Researcher: The target is a helix-turn-helix domain-containing protein from Negativicutes, or possibly one domain of it: MKFTDVMTTKEAAAIWGRSQVGIKQLCTGLQGRPPRLIVDVECRKSGGTWLVTKAGMTRLYGEPEE

The starting nanobody, numbered sequentially along its chain, is: EVQLVESGGGLVQAGDSLRLSCTASGRLSSGYLRAWFRQAPGKEREFVSVISTYDGRTDYADSVRGRFSISADSAKNTVYLQMNSLKPEDTAVYYCAVTNLYYDDDDGEYKWKTHWGQGTQVTVSS

In silico complex, binder last:
Amino acid sequence: MKFTDVMTTKEAAAIWGRSQVGIKQLCTGLQGRPPRLIVDVECRKSGGTWLVTKAGMTRLYGEPEE
Amino acid sequence: EVQLVESGGGLVQAGDSLRLSCTASGRLSSGYLRAWFRQAPGKEREFVSVISTYDGRTDYADSVRGRFSISADSAKNTVYLQMNSLKPEDTAVYYCAVTNLYYDDDDGEYKWKTHWGQGTQVTVSS
């Protein structure tokens, strides 16, 4: 596993051009809606911060644009 | 607690179809994700497909899109993976997973947790 395979929701928001709250909701869901990332596989809460995988973000949104 | 039982694996020839089943038992919350992953020898476990039981939305790995179809039967707590036009590259142990909502008494909050089945072998000969 490489350091670039995992990132915070803030980092993912910047990379994919999304809101940080929106990325967090992929991990937590929203009332009445389940998460879109698979917890324990594509995201995990660590030390009060959600981490997401590059693989999970790419599955949902494709490779980020440069 | 959630337990998952997979079935439907086997040995088939290229071009054949198989249907995998995964039945969950135990308490399940509504709106969870049901998924399939696979692991070929010498490779990491990779995503295959997911369905949300909340709204029926599905997603697929690009390598299986158009050939595999995921569906759910909520009355039976069962998710299916219909695998058509199988290729030798699809040979793997297929694992089902469920992401379920639990109340964590220690933290006083709800948390999502993913449970895994034991896997079912699919072998596709040329």

Modeller: All structures and binding changes here are computed predictions, with nothing measured in the lab.

Researcher: The first round is L33F, in the binder's CDR1. What happens?

Modeller: It is predicted to bind much more weakly, so we keep the starting design. Leu33 rests against the target's Arg36, but with phenylalanine the complex cannot be placed reliably. The rigid ring may be too bulky here.

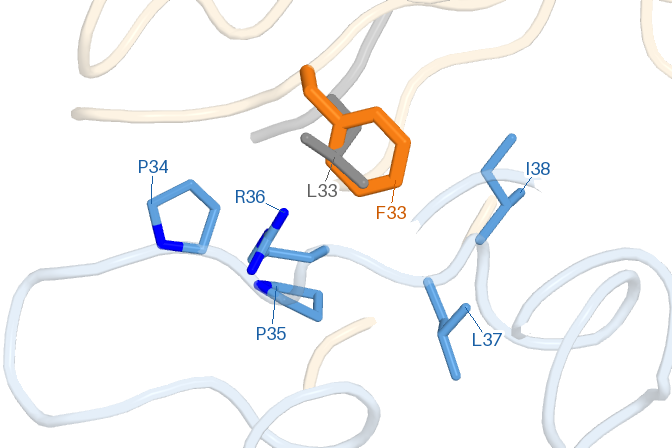
L33F near target Pro34, Pro35, Arg36 and Ile38, with the old side chain gray, the new one orange and the target's residues blue. In every panel, a dashed line is a polar contact in that particular model; the text counts only contacts that most of the models share.

Researcher: What about T99P, in CDR3?

Modeller: Predicted binding is greatly reduced, and the swap is dropped. Thr99 lies against the target's Val39, while the variant has no dependable docked position. Proline restricts the backbone and removes its amide hydrogen, which could distort the base of CDR3.

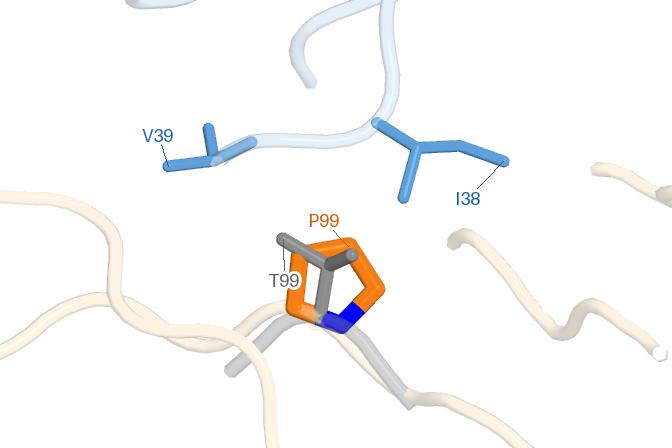
T99P beside target Ile38 and Val39.

Researcher: How does R34M in CDR1 fare?

Modeller: It is predicted to improve binding and becomes the running best. Neither Arg34 nor Met34 makes a consistent contact with the target, so the contacts don't explain the gain. A neutral, hydrophobic side chain may support the binder's loops better than a charged one.

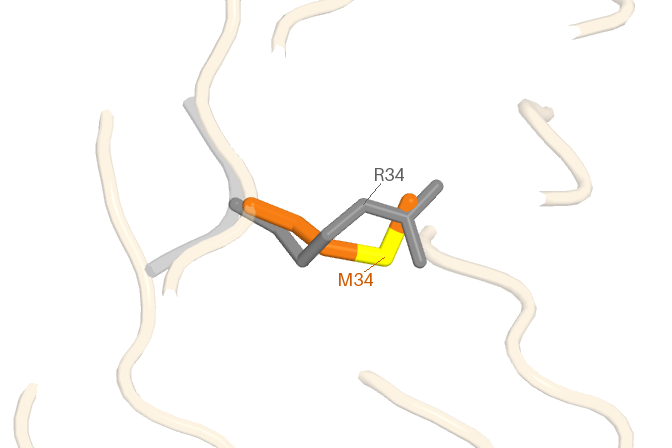
R34M, with no target residue near enough to be drawn.

Researcher: With Met34 in place, what does L33M do?

Modeller: That makes a poorer predicted binder, so leucine stays. In the running best, Leu33 sits against the target's Pro34 and Pro35. Methionine keeps Pro35 and reaches Ile38 but gives up Pro34. Leucine's compact fork may fit the proline pair better than a long, flexible chain.

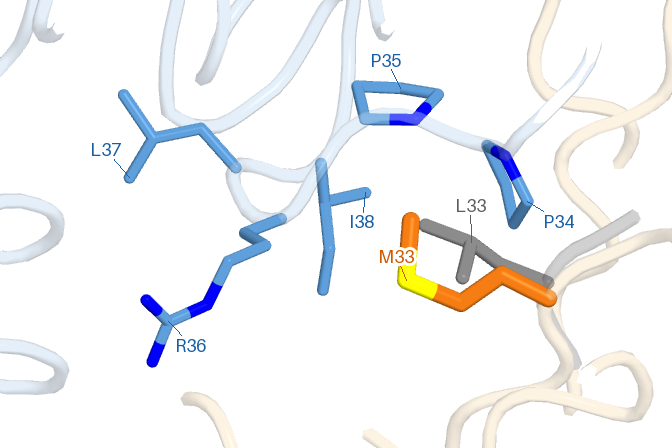
L33M among target Pro34, Pro35 and Ile38.

Researcher: And W112Y/K113W, together in CDR3?

Modeller: The pair is predicted to impair binding severely and is discarded. Trp112 hydrogen-bonds to the backbone of the target's Thr28 and lies against that residue, Pro34, Pro35 and Val39, whereas the binder's Lys113 only grazes target Asp40. The variant yields no trustworthy complex. Losing the tryptophan is a plausible cause, but the swaps aren't separated.

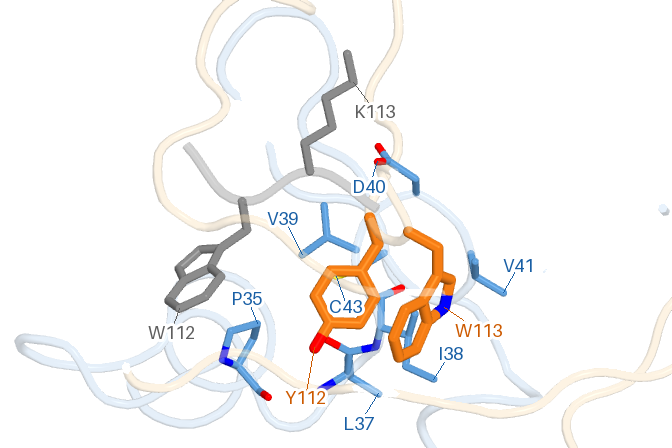
W112Y/K113W laid onto the earlier design's pose, near target Pro35, Val39 and Asp40.

Researcher: What comes of D59N, in CDR2?

Modeller: Predicted binding is reduced, and we retain aspartate. The binder's Asp59 forms a salt bridge with the target's Arg59. Asparagine still touches that arginine and hydrogen-bonds to its backbone, but the charge pairing is gone. As the side chains are nearly the same size, the charge is probably what matters.

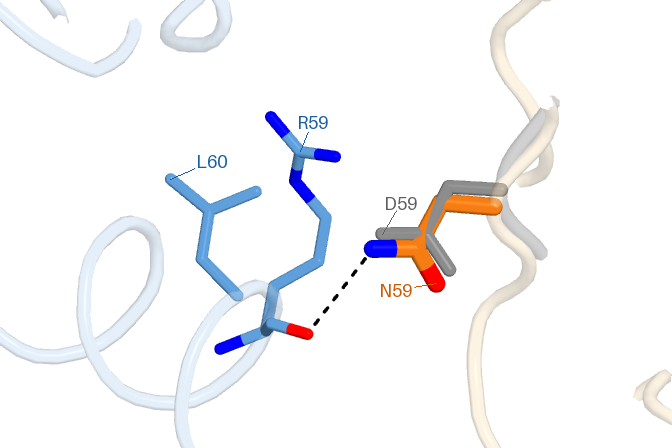
D59N next to target Arg59 and Leu60.

Researcher: How about W112F on its own?

Modeller: It is predicted to bind more weakly, so Trp112 remains. Phenylalanine still covers the target's Pro34 and Pro35, but loses Val39 and Thr28, including the backbone hydrogen bond. Its smaller ring has no NH to donate, which suggests the site uses both the breadth and the polar edge of tryptophan.

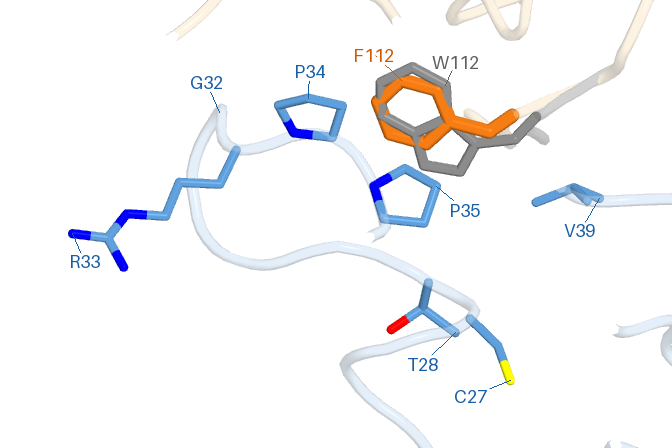
W112F facing target Thr28, Pro34, Pro35 and Val39.

Researcher: What does S52N do in CDR2?

Modeller: Predicted binding is improved, and Asn52 joins Met34 in the running best. Serine hardly reaches the target's Pro34, while the longer asparagine settles against it. The binder's Leu33 also gains target Ile38, and its Trp112 gains target Gly32. Filling a small gap seems to help neighbouring residues seat more closely.

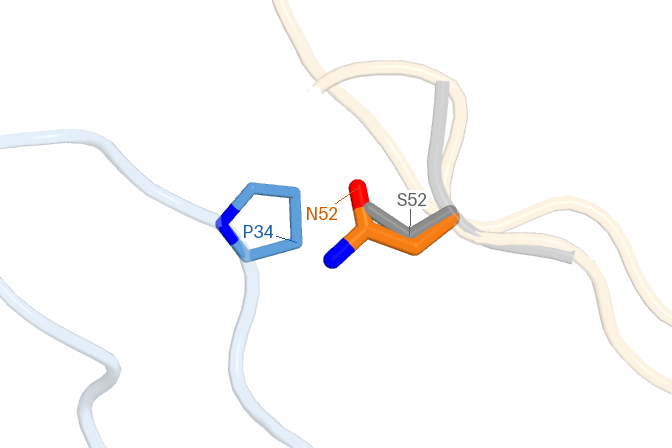
S52N beside target Pro34.

Researcher: Next is L33I/K113Q, spanning CDR1 and CDR3. What is the result?

Modeller: A far poorer predicted binder, which we set aside. Leu33 spans the target's Pro34, Pro35 and Ile38, but isoleucine holds only Pro35. Gln113, like the lysine, merely brushes target Asp40. The binder's Val50 also loses target Ile38, and its Asp59 fits less closely against target Arg59. The contact losses point toward position 33, though removing the lysine's charge could contribute.

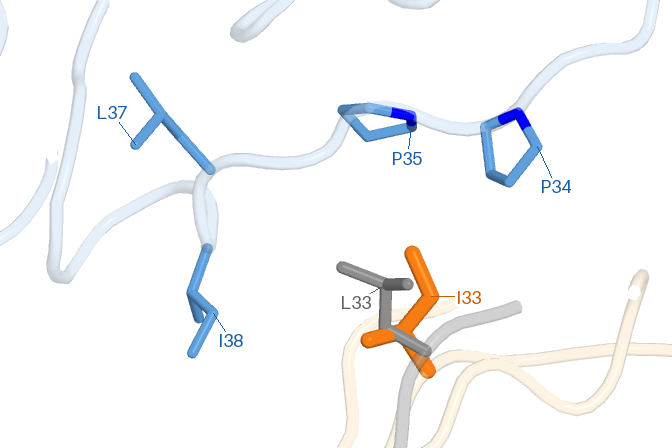
L33I near target Pro34, Pro35 and Ile38.

Researcher: And Y32P/Y54L, in CDR1 and CDR2?

Modeller: Together they are predicted to impair binding greatly, and neither is kept. Pro32 gets closer to the target's Pro34 than Tyr32 does. However, Tyr54 hydrogen-bonds to target Arg33 and lies along it and Pro34, while Leu54 only skims Gly32 and Pro34. The binder's Leu33, Asn52 and Trp112 also lose the contacts gained with S52N. Either a stiffened CDR1 or the missing Tyr54 could be responsible.

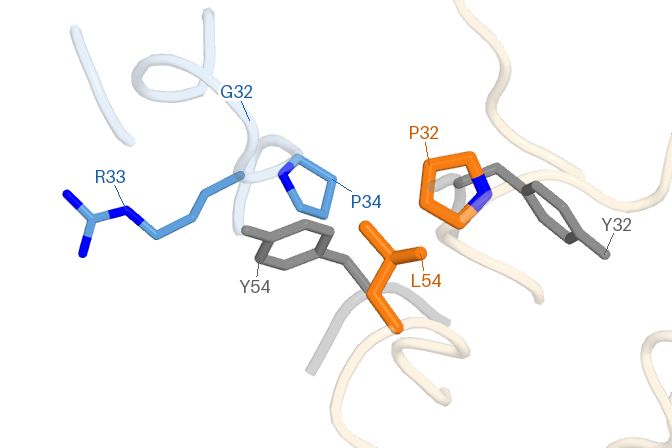
Y32P/Y54L around target Gly32, Arg33 and Pro34.

Researcher: What about G31L, in CDR1?

Modeller: Predicted binding is essentially unchanged, so the running best stands. Leucine makes firm contact with the target's Pro34, which glycine scarcely reaches, but the binder's Tyr54 loses its own contact with that proline. One contact may simply offset the other.

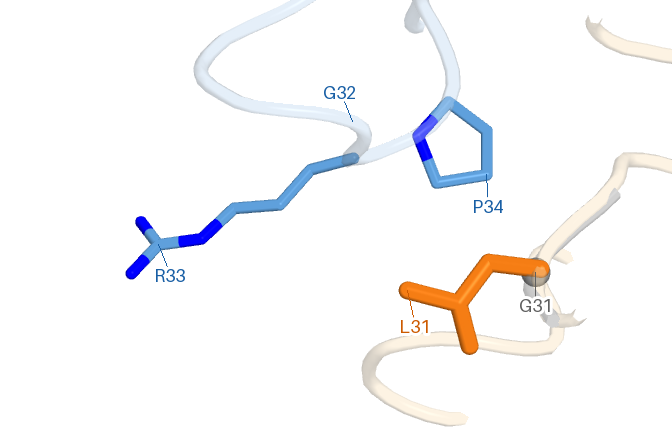
G31L near target Gly32, Arg33 and Pro34.

Researcher: How does L101V in CDR3 turn out?

Modeller: It is predicted to bind far more weakly and isn't carried forward. Leu101 only grazes the target's Gly32, and valine has no consistent contact. Elsewhere, the binder's Trp112 loses close packing with target Thr28 and Gly32, and its Thr114 with Asp40, although Thr99 gains target Val39. I infer that Leu101 helps shape CDR3 so that other residues can reach the target.

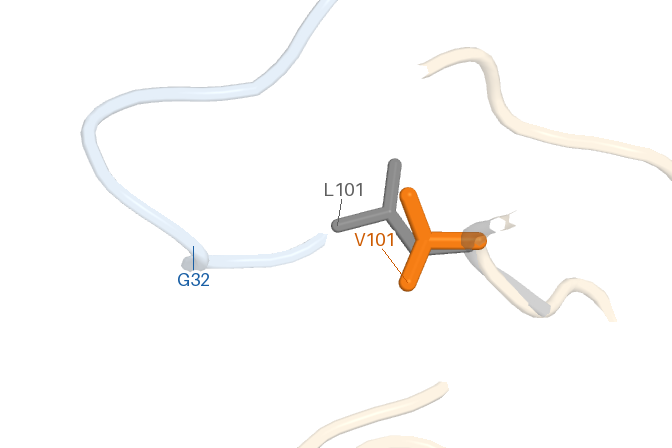
L101V near target Gly32.

Researcher: What happens with Y54G?

Modeller: Predicted binding is reduced, so tyrosine stays. Glycine gives up the hydrogen bond and packing with the target's Arg33 and is left just brushing Pro34. The binder's Thr99 picks up target Val39, but that apparently cannot replace an aromatic ring and hydroxyl against the arginine.

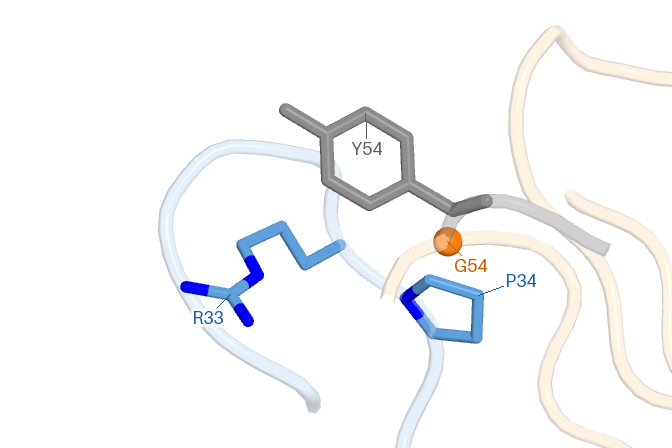
Y54G beside target Arg33 and Pro34.

Researcher: And G31Y/A35T, both in CDR1?

Modeller: This is a better predicted binder, and both swaps enter the running best. Tyr31 lies against the target's Pro34 and Thr35 against its Ile38, where glycine and alanine hardly touch. In exchange, the binder's Tyr54 lets go of Pro34 and its Val50 of Ile38. Aromatic rings suit proline, and threonine's methyl suits isoleucine, but neither swap can be credited alone.

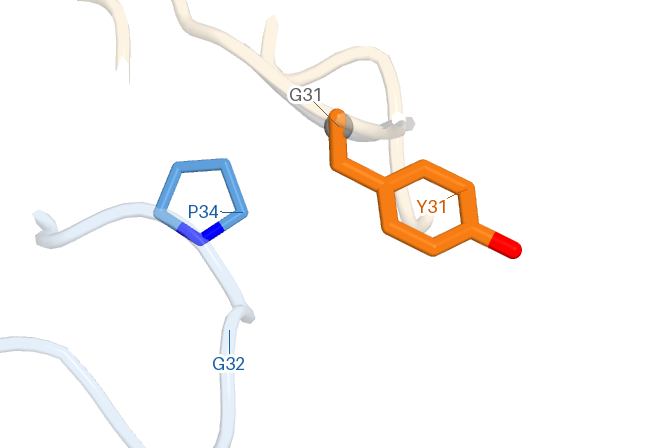
G31Y next to target Gly32 and Pro34.

Researcher: On that background, what does Y54D do?

Modeller: It is predicted to impair binding sharply, and Tyr54 is retained. Aspartate stays against the target's Arg33 and forms a salt bridge in place of tyrosine's hydrogen bond, while the binder's Leu33 loses target Pro35. Even glycine costs less, albeit on an earlier background, so the charge itself may be unwelcome, perhaps because it is costly to shield from water.

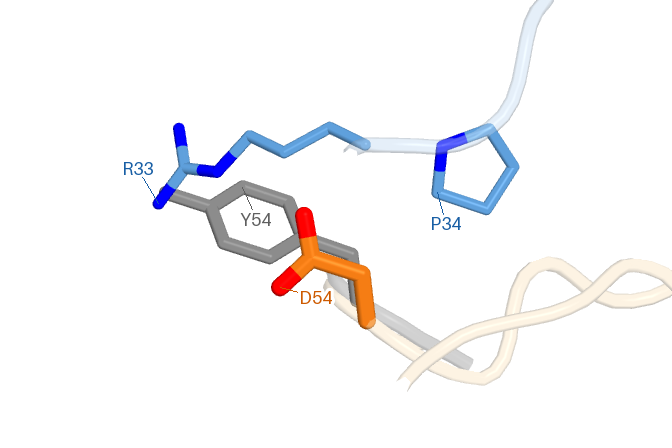
Y54D facing target Arg33 and Pro34.

Researcher: What about T35I?

Modeller: Predicted binding stays about level, and we keep Thr35. Both side chains rest against the target's Ile38, but with isoleucine the binder's Leu33 loses target Pro35 and Ile38. The added hydrophobic bulk may displace its neighbour, leaving no net gain.

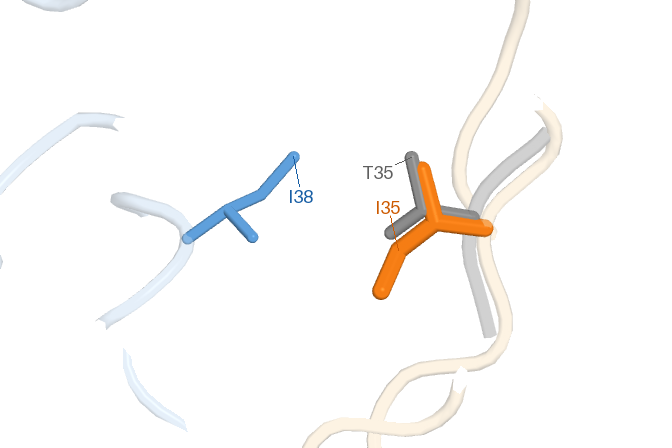
T35I against target Ile38.

Researcher: How does L33I behave without K113Q?

Modeller: It is predicted to bind more weakly, so Leu33 stays. Of the target's Pro34, Pro35 and Ile38, isoleucine retains only Pro34, though the binder's Thr99 gains target Val39. With phenylalanine and methionine also faring worse, this position seems to need leucine's particular shape as well as its hydrophobicity.

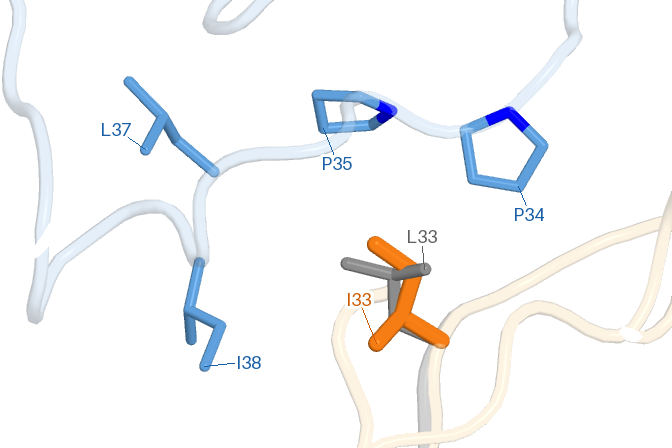
L33I beside target Pro34, Pro35 and Ile38.

Researcher: What is the effect of N52D?

Modeller: Predicted binding is strongly reduced, and asparagine remains. Aspartate still sits against the target's Pro34. The binder's Tyr54 regains that proline and its Thr99 gains target Val39, but Tyr54 loses its hydrogen bond to target Arg33. Since the shape hardly changes, the likely problem is a negative charge beside a nonpolar ring, or the loss of the amide's hydrogen-bond donor.

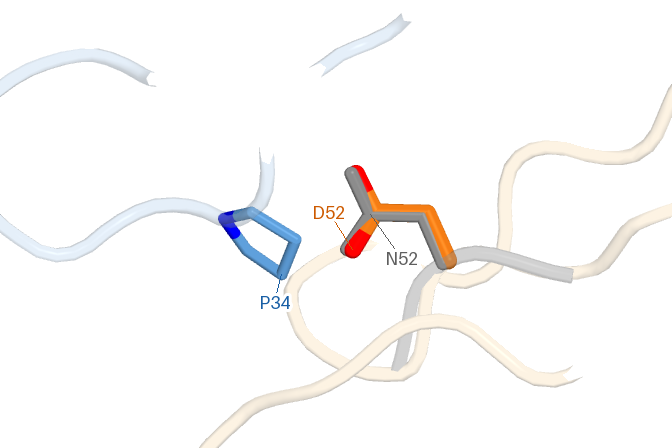
N52D beside target Pro34.

Researcher: And L101I?

Modeller: It is a much poorer predicted binder and is dropped. Leu101 only skims the target's Gly32, yet with isoleucine no reliable complex emerges. That light contact doesn't explain the loss. Isoleucine and valine both branch close to the backbone, which may disturb the conformation of CDR3.

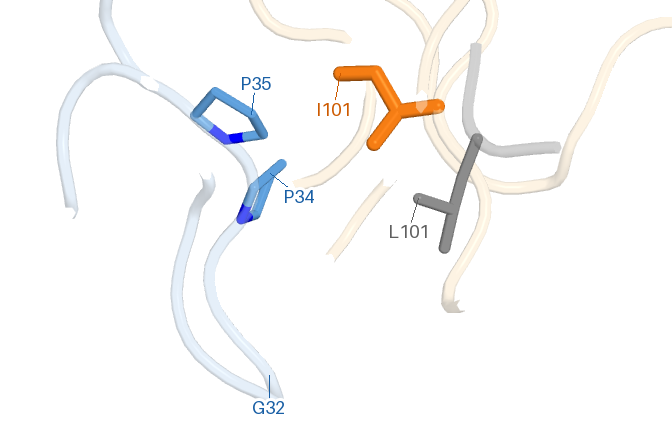
L101I near target Gly32, Pro34 and Pro35.

Researcher: Which design is best overall?

Modeller: The one carrying G31Y/R34M/A35T/S52N. It is predicted to bind far more tightly than the start, with a confidently modelled interface.

Its sequence is: EVQLVESGGGLVQAGDSLRLSCTASGRLSSYYLMTWFRQAPGKEREFVSVINTYDGRTDYADSVRGRFSISADSAKNTVYLQMNSLKPEDTAVYYCAVTNLYYDDDDGEYKWKTHWGQGTQVTVSS

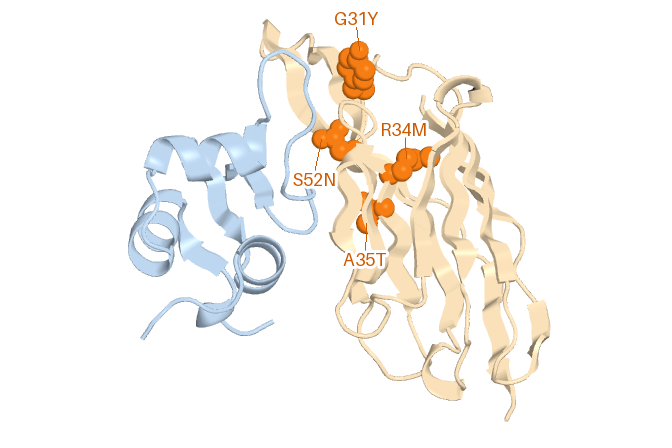
The whole final complex, with the target pale blue, the binder pale orange and the side chains that differ from the start as orange spheres.

Researcher: So what does this target want from a binder?

Modeller: The predictions favor close, uncharged packing around the target loop from Gly32 to Val41. The binder's Tyr31, Leu33, Asn52 and Trp112 surround target Pro34, while its Leu33, Thr35, Phe37 and Phe47 cover target Ile38. The binder's Phe37 and Trp116 meet target Val41, and its Thr114 hydrogen-bonds with Val39 and Asp40, though no round tests the framework aromatics or Thr114.

Among the side chains tried, the predictions prefer leucine's shape at binder position 33, a neutral amide at 52, and tryptophan at 112, where it spans the prolines and bonds to the backbone of target Thr28. The target's arginines call for different partners: Arg59 suits the binder's Asp59, while Arg33 suits its Tyr54. Met34 and Leu101 are favored too, probably for supporting the binder's own loops.

They argue against aspartate at binder positions 52 and 54, losing the charge at 59, a smaller ring at 112, proline at 99, and branching next to the backbone at 33 or 101. Extra hydrophobic bulk, as with Leu31 or Ile35, brings no predicted benefit where it comes at the expense of a neighbour's contacts.